# Fitting a nanobody to a charged helical surface

How does a binder grip a surface where small greasy patches lie among charged side chains? Covering the patches sheds water favorably, but any charge covered along with them needs a new partner. That is the problem posed by this site on a bacterial DUF2188 domain-containing protein, and the binder is a 117-residue nanobody.

Target sequence: MPWNKNDYPDAMKNLNKEVKEKAIEIANSLVEDGYEEGRAIPIAIDEAEKIGNTKNDEIYQLINQNDQWAIKKEGAERASKTFETKEEALKYGDELLAKKQIQLKVYKKDGALERTKKYSEK

Starting nanobody: QVQLQESGGGLVQAGGSLRLSCAASGSVDDNYQFGWYRQAPGKQRELVAVIYRTYTYYADSVKGRFTISRDNAKNTVYLQMDSLRPEDTAVYYCNALDVYNRALDYWGQGTQVTVSS

A model of the two together, with the target as the first chain:
């Protein structure tokens, strides 16, 4: 076990506690399987952030309501922000994805789910 | 089925710069981790840099001097090598790993970098 909560790769220093602990676990497992540390660390961080995002992600919805496009936190009664066009809403949604560990469920005008975007997607 | 071809090697004076390229062809997507390795004569191959999605790693011996990057539109991985030293002399190999399968690495044939004092 090369790493622990008190001695971990510098690349993990800005991860929140739960994601960091998972990344350490995954990285240790990969090194035990024979991977170099430099290969293990990027894989571990990516996998831990996906797990952490699913576990504690704020889920946002991009929906059409009242002839406007809204970004709404799942479970909230009110939209976080509204827009006249889907393009404007998507730009804002992409900015959120770039800054926060969230998932963005994008819906069509008819209410069908189009796709779910995550931090690791462009 | 991934094929890798390195280019950009050559002879350079100490303190100089080179940019290596690794063109990838075949079924490559964002689940592939790319890396640069190097092997000096009589030494074991060593990891230099890794890129996986937005994450990077550098060996201590090159940190701050080398930069790995990827152009997804061209399926090409780069290694920008600045402040080169004679000890950077080696054959540099591009490597790709399918992170989901993890069973096999794909390797290029290598490109020679020679740093003269």
């Amino acid at each position: 076990m090369p790493w622990n909560k008190n001695d971990y790769p510098d690349a993990m220093k800005n991860l929140n506690k739960e994601v960091k602990e998972k990344a350490i676990e995954i990285a240790n497992s990969l090194v035990e399987d024979g991977y170099e540390e430099g290969r293990a660390i990027p894989i571990a961080i990516d996998e831990a952030e996906k797990i952490g995002n699913t576990k504690n992600d704020e889920i946002y919805q991009l929906i059409n309501q009242n002839d406007q496009w809204a970004i709404k936190k799942e479970g909230a009664e009110r939209a976080s922000k509204t827009f006249e066009t889907k393009e404007e809403a998507l730009k804002y949604g992409d900015e959120l994805l770039a800054k926060k560990q969230i998932q963005l469920k994008v819906y069509k005008k008819d209410g069908a789910l189009e796709r779910t975007k995550k931090y690791s997607e462009k | 089925q991934v094929q890798l071809q390195e280019s950009g090697g050559g002879l350079v004076q100490a303190g100089g710069s080179l940019r290596l390229s690794c063109a990838a062809s075949g079924s490559v997507d964002d689940n592939y981790q790319f890396g640069w390795y190097r092997q000096a004569p009589g030494k074991q191959r060593e990891l230099v840099a890794v890129i996986y999605r937005t994450y990077t790693y550098y060996a201590d011996s090159v940190k701050g001097r080398f930069t790995i990057s990827r152009d997804n539109a061209k399926n090409t991985v780069y290694l920008q090598m600045d402040s080169l030293r004679p000890e950077d002399t080696a054959v540099y190999y591009c490597n790709a790993l399918d992170v989901y399968n993890r069973a096999l690495d794909y390797w290029g044939q290598g490109t020679q970098v020679t740093v003269s004092s």

All structures and outcomes here are computational predictions, and none comes from an assay. Numbering runs sequentially along each chain and follows no antibody scheme.

The target's helical surface presents Gly38, Pro42, Ile43 and Ile45 among the charged Arg39, Asp46, Glu47 and Glu49. The nanobody meets it with its three binding loops (CDR1, CDR2 and CDR3) and part of its framework. Each step makes one edit to the parent sequence, meaning the best design so far, and is judged against it.

## The loops over target Ile43 and Gly38

Q: Step 1 makes V99Y in CDR3. What does a larger side chain do here?

A: The edit is predicted to be neutral, so the parent sequence stays. Binder Val99 rests on target Ile43, and tyrosine keeps that contact while reaching target Glu47. However, binder Arg102 loses its salt bridge to Glu47 and binder Leu97 leaves target Arg39, so gains and losses may cancel.

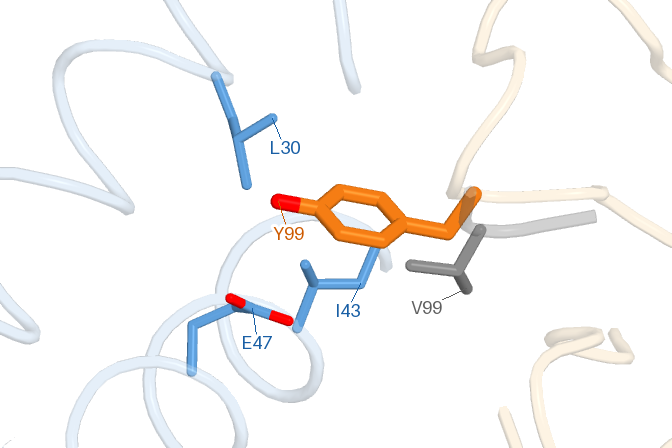
V99Y near target Leu30, Ile43 and Glu47, with the old side chain gray, the new one orange and target residues blue. Here and below, any dashes link polar atoms that lie close in one sampled model; only those that persist from model to model count as bonds in the text.

Q: Step 2 moves to CDR2. How does Y57P fare?

A: It is predicted to be harmful. Binder Tyr57 lies against target Gly38, whereas proline touches target Pro42 instead. Glycine has no side chain and leaves its backbone open to a flat ring, a cover that proline probably cannot supply.

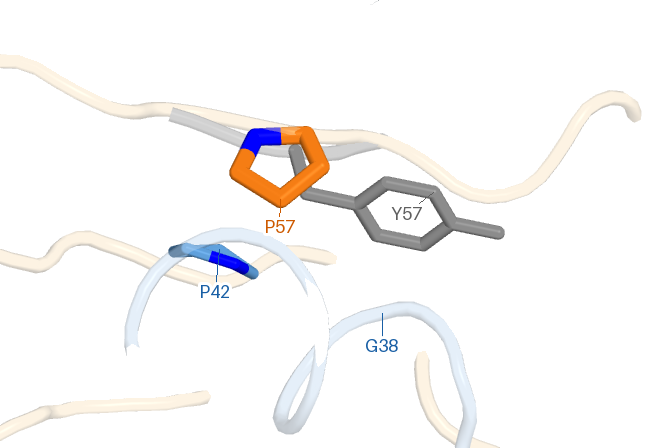
Y57P with target Gly38 and Pro42, the old binder overlaid on the new pose.

Q: And Y57R, in step 3?

A: Arginine is predicted to be severely damaging. The tyrosine contact with target Gly38 gives way to a complex that cannot be modelled reliably. A flexible, charged chain is plausibly a poor substitute for a ring, particularly near the target's own Arg39.

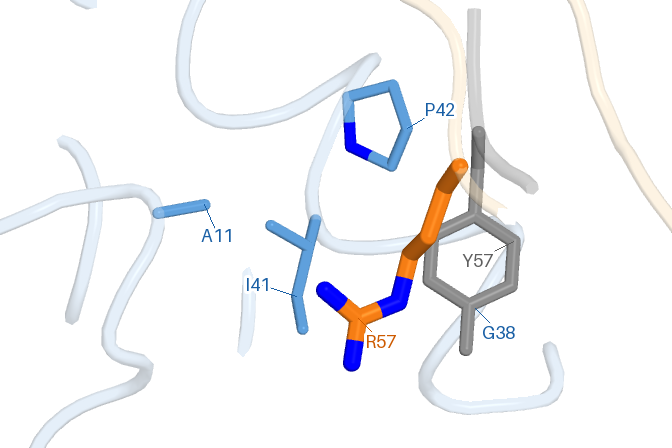
Y57R with target Ala11, Gly38, Ile41 and Pro42.

Q: What about Y57W, in step 4?

A: This edit is predicted to be beneficial, and it joins the parent sequence. Tryptophan covers target Gly38 as tyrosine does, perhaps more fully with its two rings. Elsewhere, binder Tyr100 gains hydrogen bonds to target Asp94 and Arg115 and leans on target Lys117, so the gain need not be wholly local.

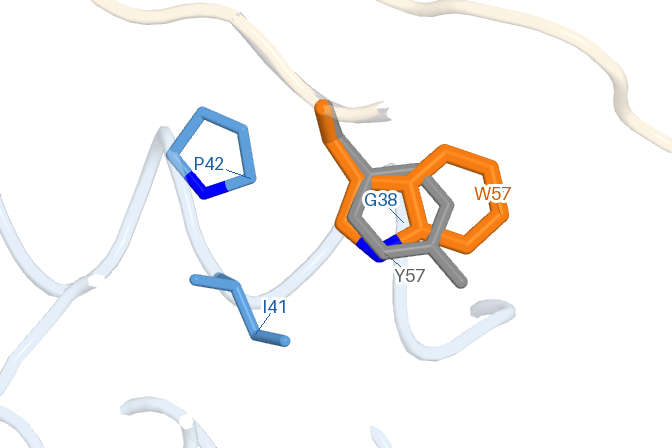
Y57W with target Gly38, Ile41 and Pro42, the old binder overlaid on the new pose.

## The rim of the site

Q: Step 5 places D98Y in CDR3. What follows?

A: The result is predicted to be deleterious. Neither residue holds a lasting contact with the target, yet the nanobody shifts. Binder Tyr52 gains a hydrogen bond to target Asp46 but leaves Ile43, binder Tyr55 comes off Asp46, and binder Tyr100 loses its bond to target Asp94. The aspartate may help shape the loop.

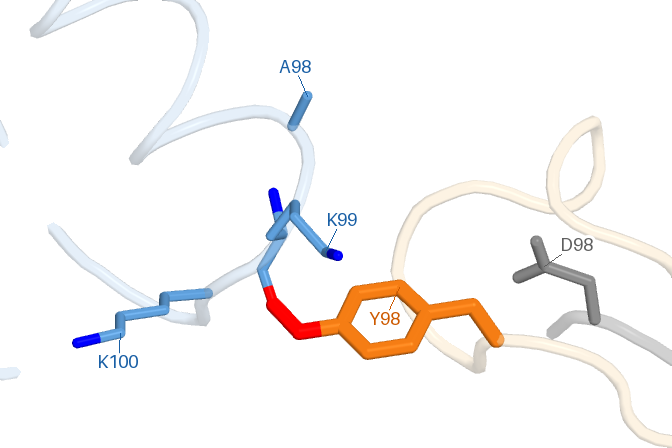
D98Y with target Ala98, Lys99 and Lys100.

Q: In step 6, how much does R102L matter?

A: It is predicted to be tolerated, and is not carried forward. Binder Arg102 touches target Leu30 and pairs with Glu47, but sits near the like-charged Arg115. Leucine drops all three, keeps the backbone hydrogen bond to target Tyr35 and meets target Lys99. The pose shifts, and new contacts from binder Asp29, Tyr32 and Asp98 to target Arg78 may offset the losses, which include those of binder Tyr100.

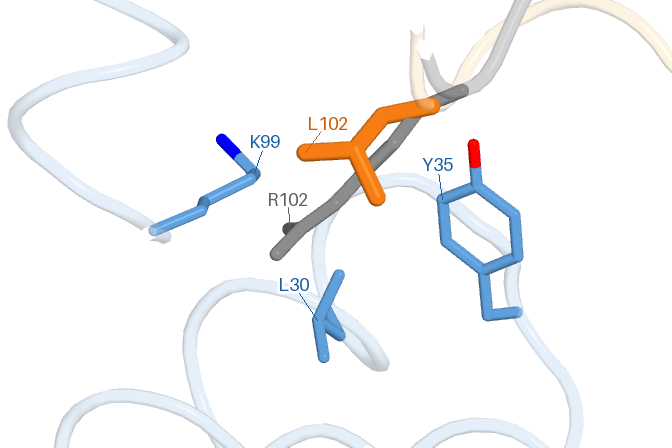
R102L with target Leu30, Tyr35 and Lys99, the old binder overlaid on the new pose.

Q: Step 7 shortens a CDR2 side chain with Y55V. What is the effect?

A: The edit is predicted to be harmless, leaving the parent sequence as it is. Valine gives up the tyrosine's contact with target Asp46 and its hydrogen bond to Glu49, but stays on Pro42 and Ile45. Binder Val50 also settles onto Pro42, while binder Tyr37 and Tyr100 lose hydrogen bonds. Nonpolar cover seems to be enough at position 55.

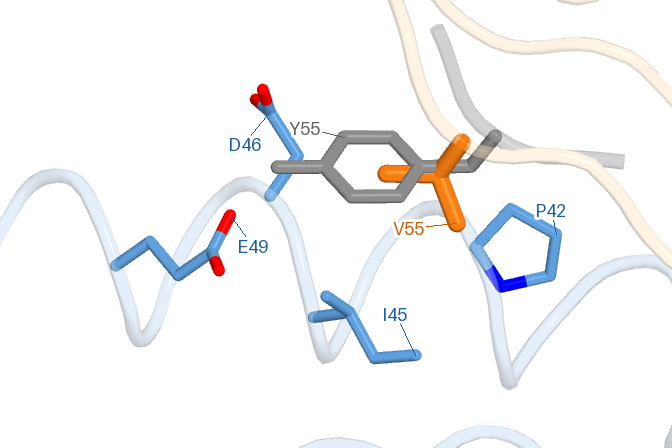
Y55V with target Pro42, Ile45, Asp46 and Glu49.

## Target Arg39 and its surroundings

Q: Step 8 adds a negative charge at the base of CDR3. What comes of N95D?

A: It is predicted to be neutral and is set aside. The hydrogen bond from binder Asn95 to target Arg39 becomes a salt bridge, while binder Tyr100 loses its hydrogen bonds. A charge costs more to strip of water than an amide does, which may absorb the benefit of pairing.

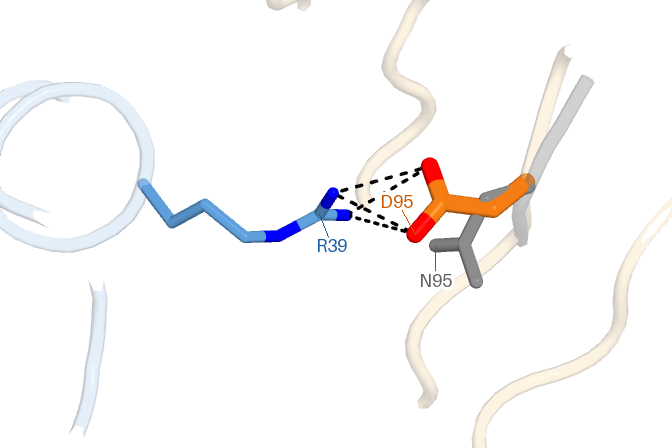
N95D with target Arg39.

Q: How does CDR2 take V50H, in step 9?

A: Histidine is predicted to be very harmful. Binder Val50 only grazes target Gly38, Arg39 and Pro42, and with histidine no dependable pose emerges. A lightly touching residue can still occupy a tight space, and this one probably cannot hold a larger, polar ring.

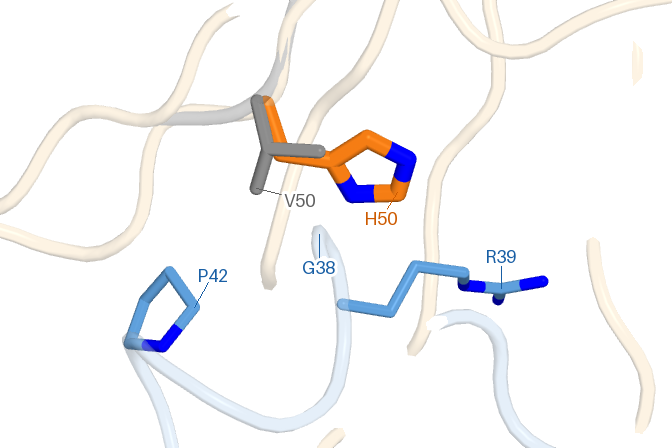
V50H with target Gly38, Arg39 and Pro42, the variant placed on the parent's pose.

Q: Step 10 removes a CDR3 charge with D105S. What happens?

A: The edit is predicted to be harmless but is not kept. Binder Asp105 forms a salt bridge with target Arg39, whereas serine makes no persistent contact, and binder Tyr100 loses its partners too. With other binder groups attending Arg39, this bridge appears dispensable.

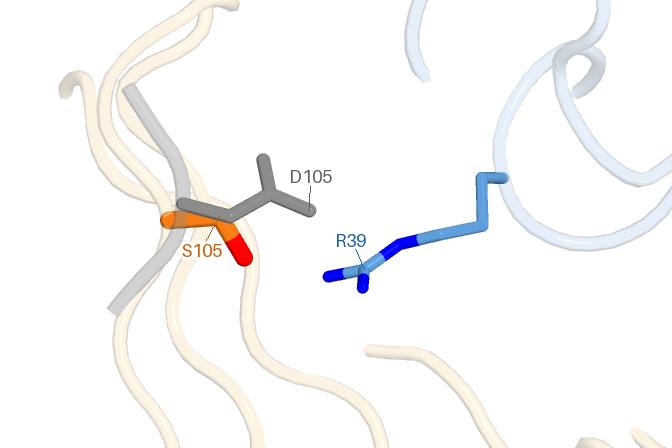
D105S with target Arg39.

## The aromatic side chains of CDR3 and CDR2

Q: What does removing a hydroxyl do in step 11, Y100F?

A: The loss is predicted to be tolerated, with no change of parent sequence. Binder Tyr100 bonds to target Asp94 and, through a backbone hydrogen bond, to Arg115, and it rests on Lys117. Phenylalanine merely brushes target Leu97 and Lys117. These outlying contacts seem to count for little, which also makes them a doubtful explanation for step 4.

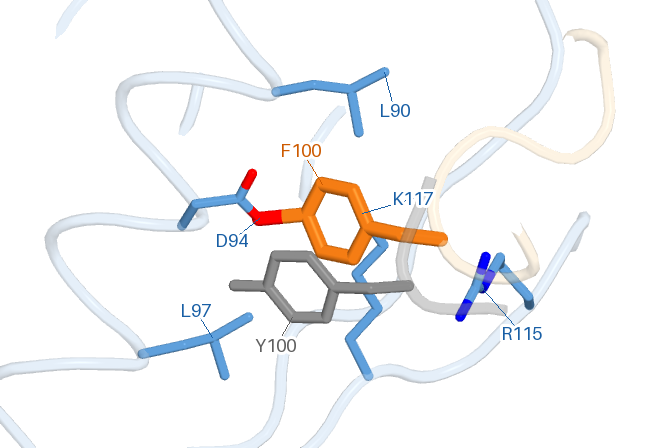
Y100F with target Leu90, Asp94, Leu97, Arg115 and Lys117.

Q: Step 12 trades one ring for another. How does Y52H compare?

A: Histidine is predicted to be neutral, so tyrosine remains. Both rings sit on target Pro42, Ile43 and Asp46, and histidine adds a hydrogen bond to Asp46. That bond may simply replace one the aspartate could make with water.

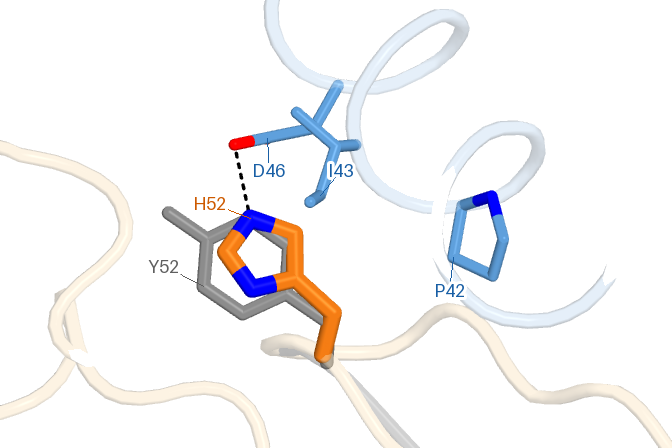
Y52H with target Pro42, Ile43 and Asp46.

## The centre of the interface and nearby CDR3

Q: Step 13 returns to the base of CDR3 with N95K. What results?

A: Lysine is predicted to be strongly deleterious. Binder Asn95 hydrogen-bonds to target Arg39, but the lysine variant has no credible docked arrangement. Since both asparagine and aspartate fit, the likely trouble is a long, positive side chain crowding the arginine.

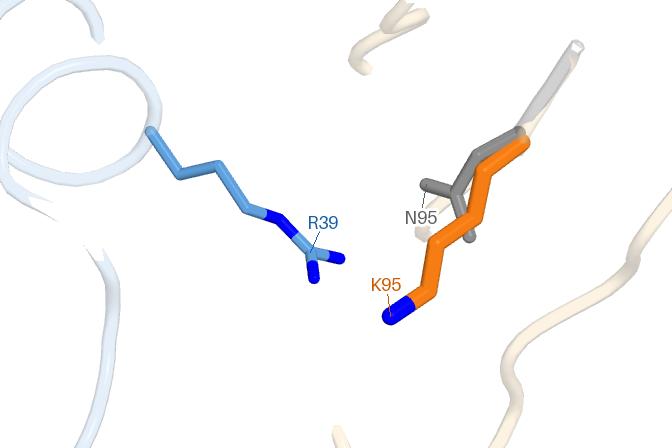
N95K with target Arg39, the variant placed on the parent's pose.

Q: In step 14, what does Q33A do to CDR1?

A: It is predicted to be highly damaging. Binder Gln33 hydrogen-bonds to the backbone of target Arg39 and lies against Arg39 and Ile43, and alanine sustains none of this. The nanobody moves: binder Tyr52 leaves target Ile43 and Asp46, while binder Asp29 and Tyr32 find target Arg115. Position 33 appears to anchor the pose.

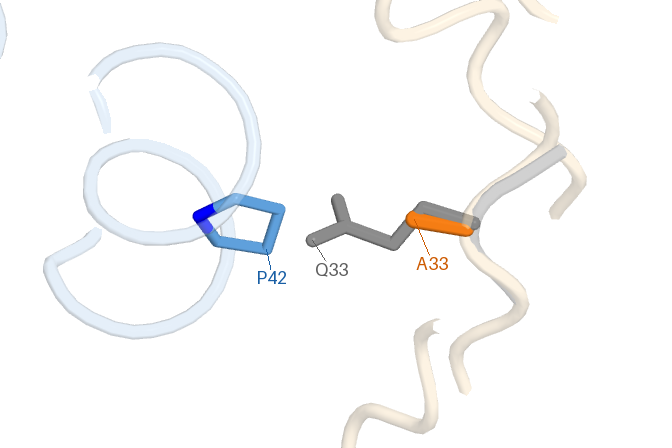
Q33A with target Pro42, the old binder overlaid on the new pose.

Q: Step 15 reverses a charge with D105R. How does it turn out?

A: The reversal is predicted to be severely harmful. The salt bridge from binder Asp105 to target Arg39 goes, and no trustworthy pose remains. Serine also lacks that bridge at no apparent cost, so the likelier cause is arginine's own charge and bulk beside Arg39.

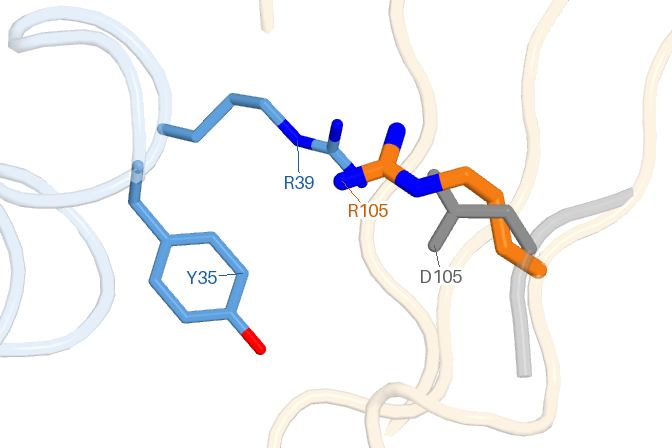
D105R with target Tyr35 and Arg39, the variant placed on the parent's pose.

Q: What of Q33E, in step 16?

A: Glutamate is predicted to be advantageous, and the parent sequence now carries it along with Trp57. Nearly glutamine's twin in shape, it keeps the packing on target Arg39 and Ile43 and a backbone hydrogen bond with Arg39, then adds a salt bridge to that arginine. Binder Leu47 also reaches Arg39, while binder Tyr100 loses target Arg115 and Lys117. Adding a complementary charge without sacrificing fit probably explains the gain.

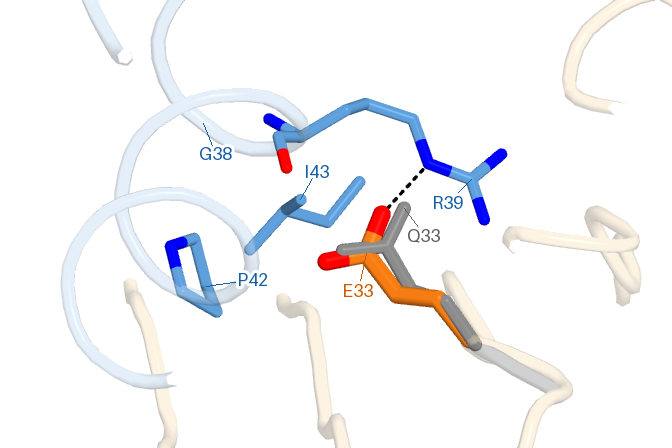
Q33E with target Gly38, Arg39, Pro42 and Ile43.

Q: Step 17 puts proline into CDR3. How does V99P do?

A: It is predicted to be deleterious. Proline touches target Ile43 just as valine does, so the contacts do not explain the result. Since tyrosine is tolerated here, proline's restricted backbone is a reasonable suspect.

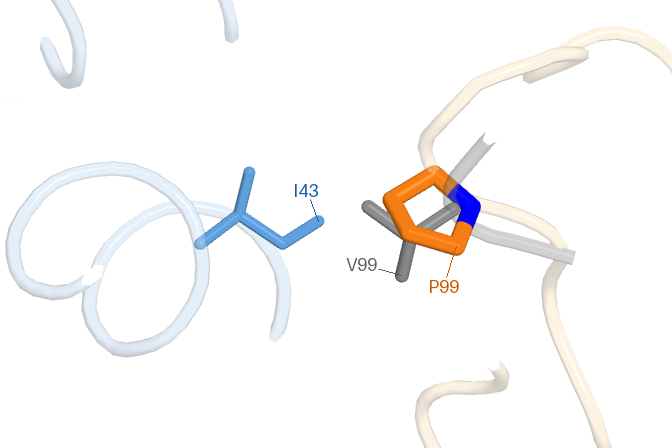
V99P with target Ile43.

Q: Step 18 tries D98Y on the current parent sequence. What happens in this setting?

A: Again the edit is predicted to be harmful. Position 98 has no stable target contact before or after, but the pose shifts, breaking the hydrogen bonds from binder Tyr55 to target Glu49 and from binder Arg102 to target Tyr35. The repeat supports an indirect role for the aspartate.

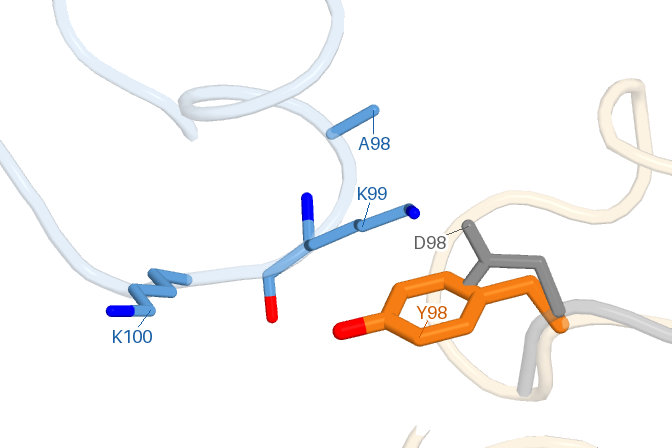
D98Y with target Ala98, Lys99 and Lys100, the old binder overlaid on the new pose.

Q: Step 19 brings an acid into CDR1 with G35D. What is the outcome?

A: It is predicted to be very damaging. Binder Gly35 scarcely meets target Arg39, whereas aspartate forms a salt bridge with it, and binder Asp105 regains its own. Yet binder Glu33 loses its backbone hydrogen bond with Arg39, and binder Leu97 loses its packing there. The added side chain may crowd a well-fitted arginine, at a cost that extra charge pairs cannot repay.

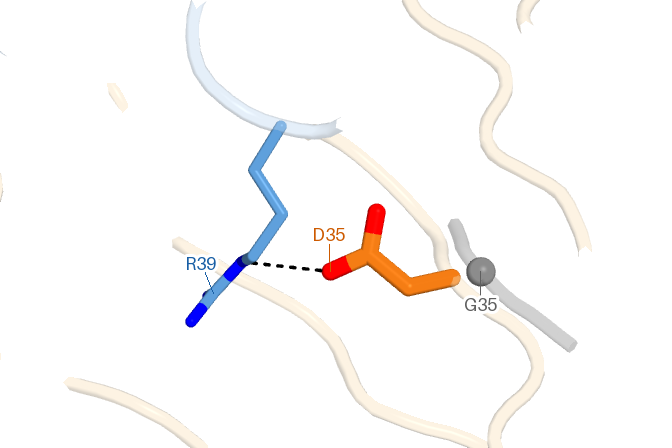
G35D with target Arg39.

## The whole interface

The best design carries Y57W and Q33E. It is predicted to be far better than the start, although confidence in its modelled interface is only moderate.

Final nanobody: QVQLQESGGGLVQAGGSLRLSCAASGSVDDNYEFGWYRQAPGKQRELVAVIYRTYTWYADSVKGRFTISRDNAKNTVYLQMDSLRPEDTAVYYCNALDVYNRALDYWGQGTQVTVSS

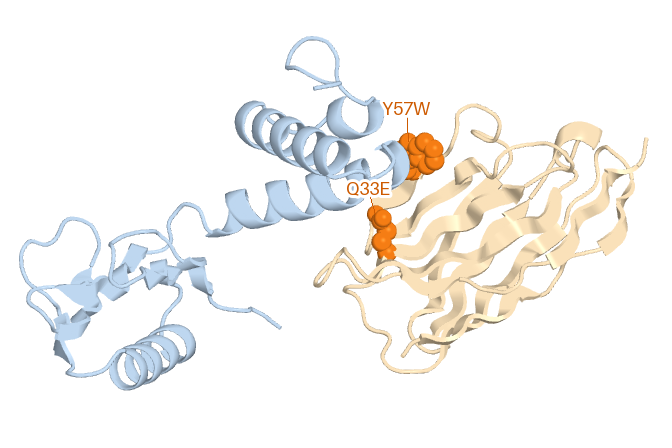
The final complex, with the target pale blue, the binder pale orange and the Q33E and Y57W side chains as orange spheres.

The predictions favor a binder built around target Arg39. Binder position 33 does best with glutamate, which combines packing, hydrogen bonding and opposite charge, while position 95 accepts asparagine or aspartate. Along the helix, the preference is for a broad aromatic at binder position 57, where tryptophan finally covers target Gly38 and Pro42. Either ring tried at 52 serves against target Pro42, Ile43 and Asp46, and valine or tyrosine suits both 55 and 99. Binder positions 100, 102 and 105 each tolerate losing their polar side-chain contacts.

The same predictions argue against positive side chains at binder positions 57, 95 and 105, proline at 57 or 99, alanine at 33 and tyrosine in place of Asp98. They also favor leaving binder Gly35 and Val50 small: even a new salt bridge to target Arg39 appears useful only when it preserves the fit around it.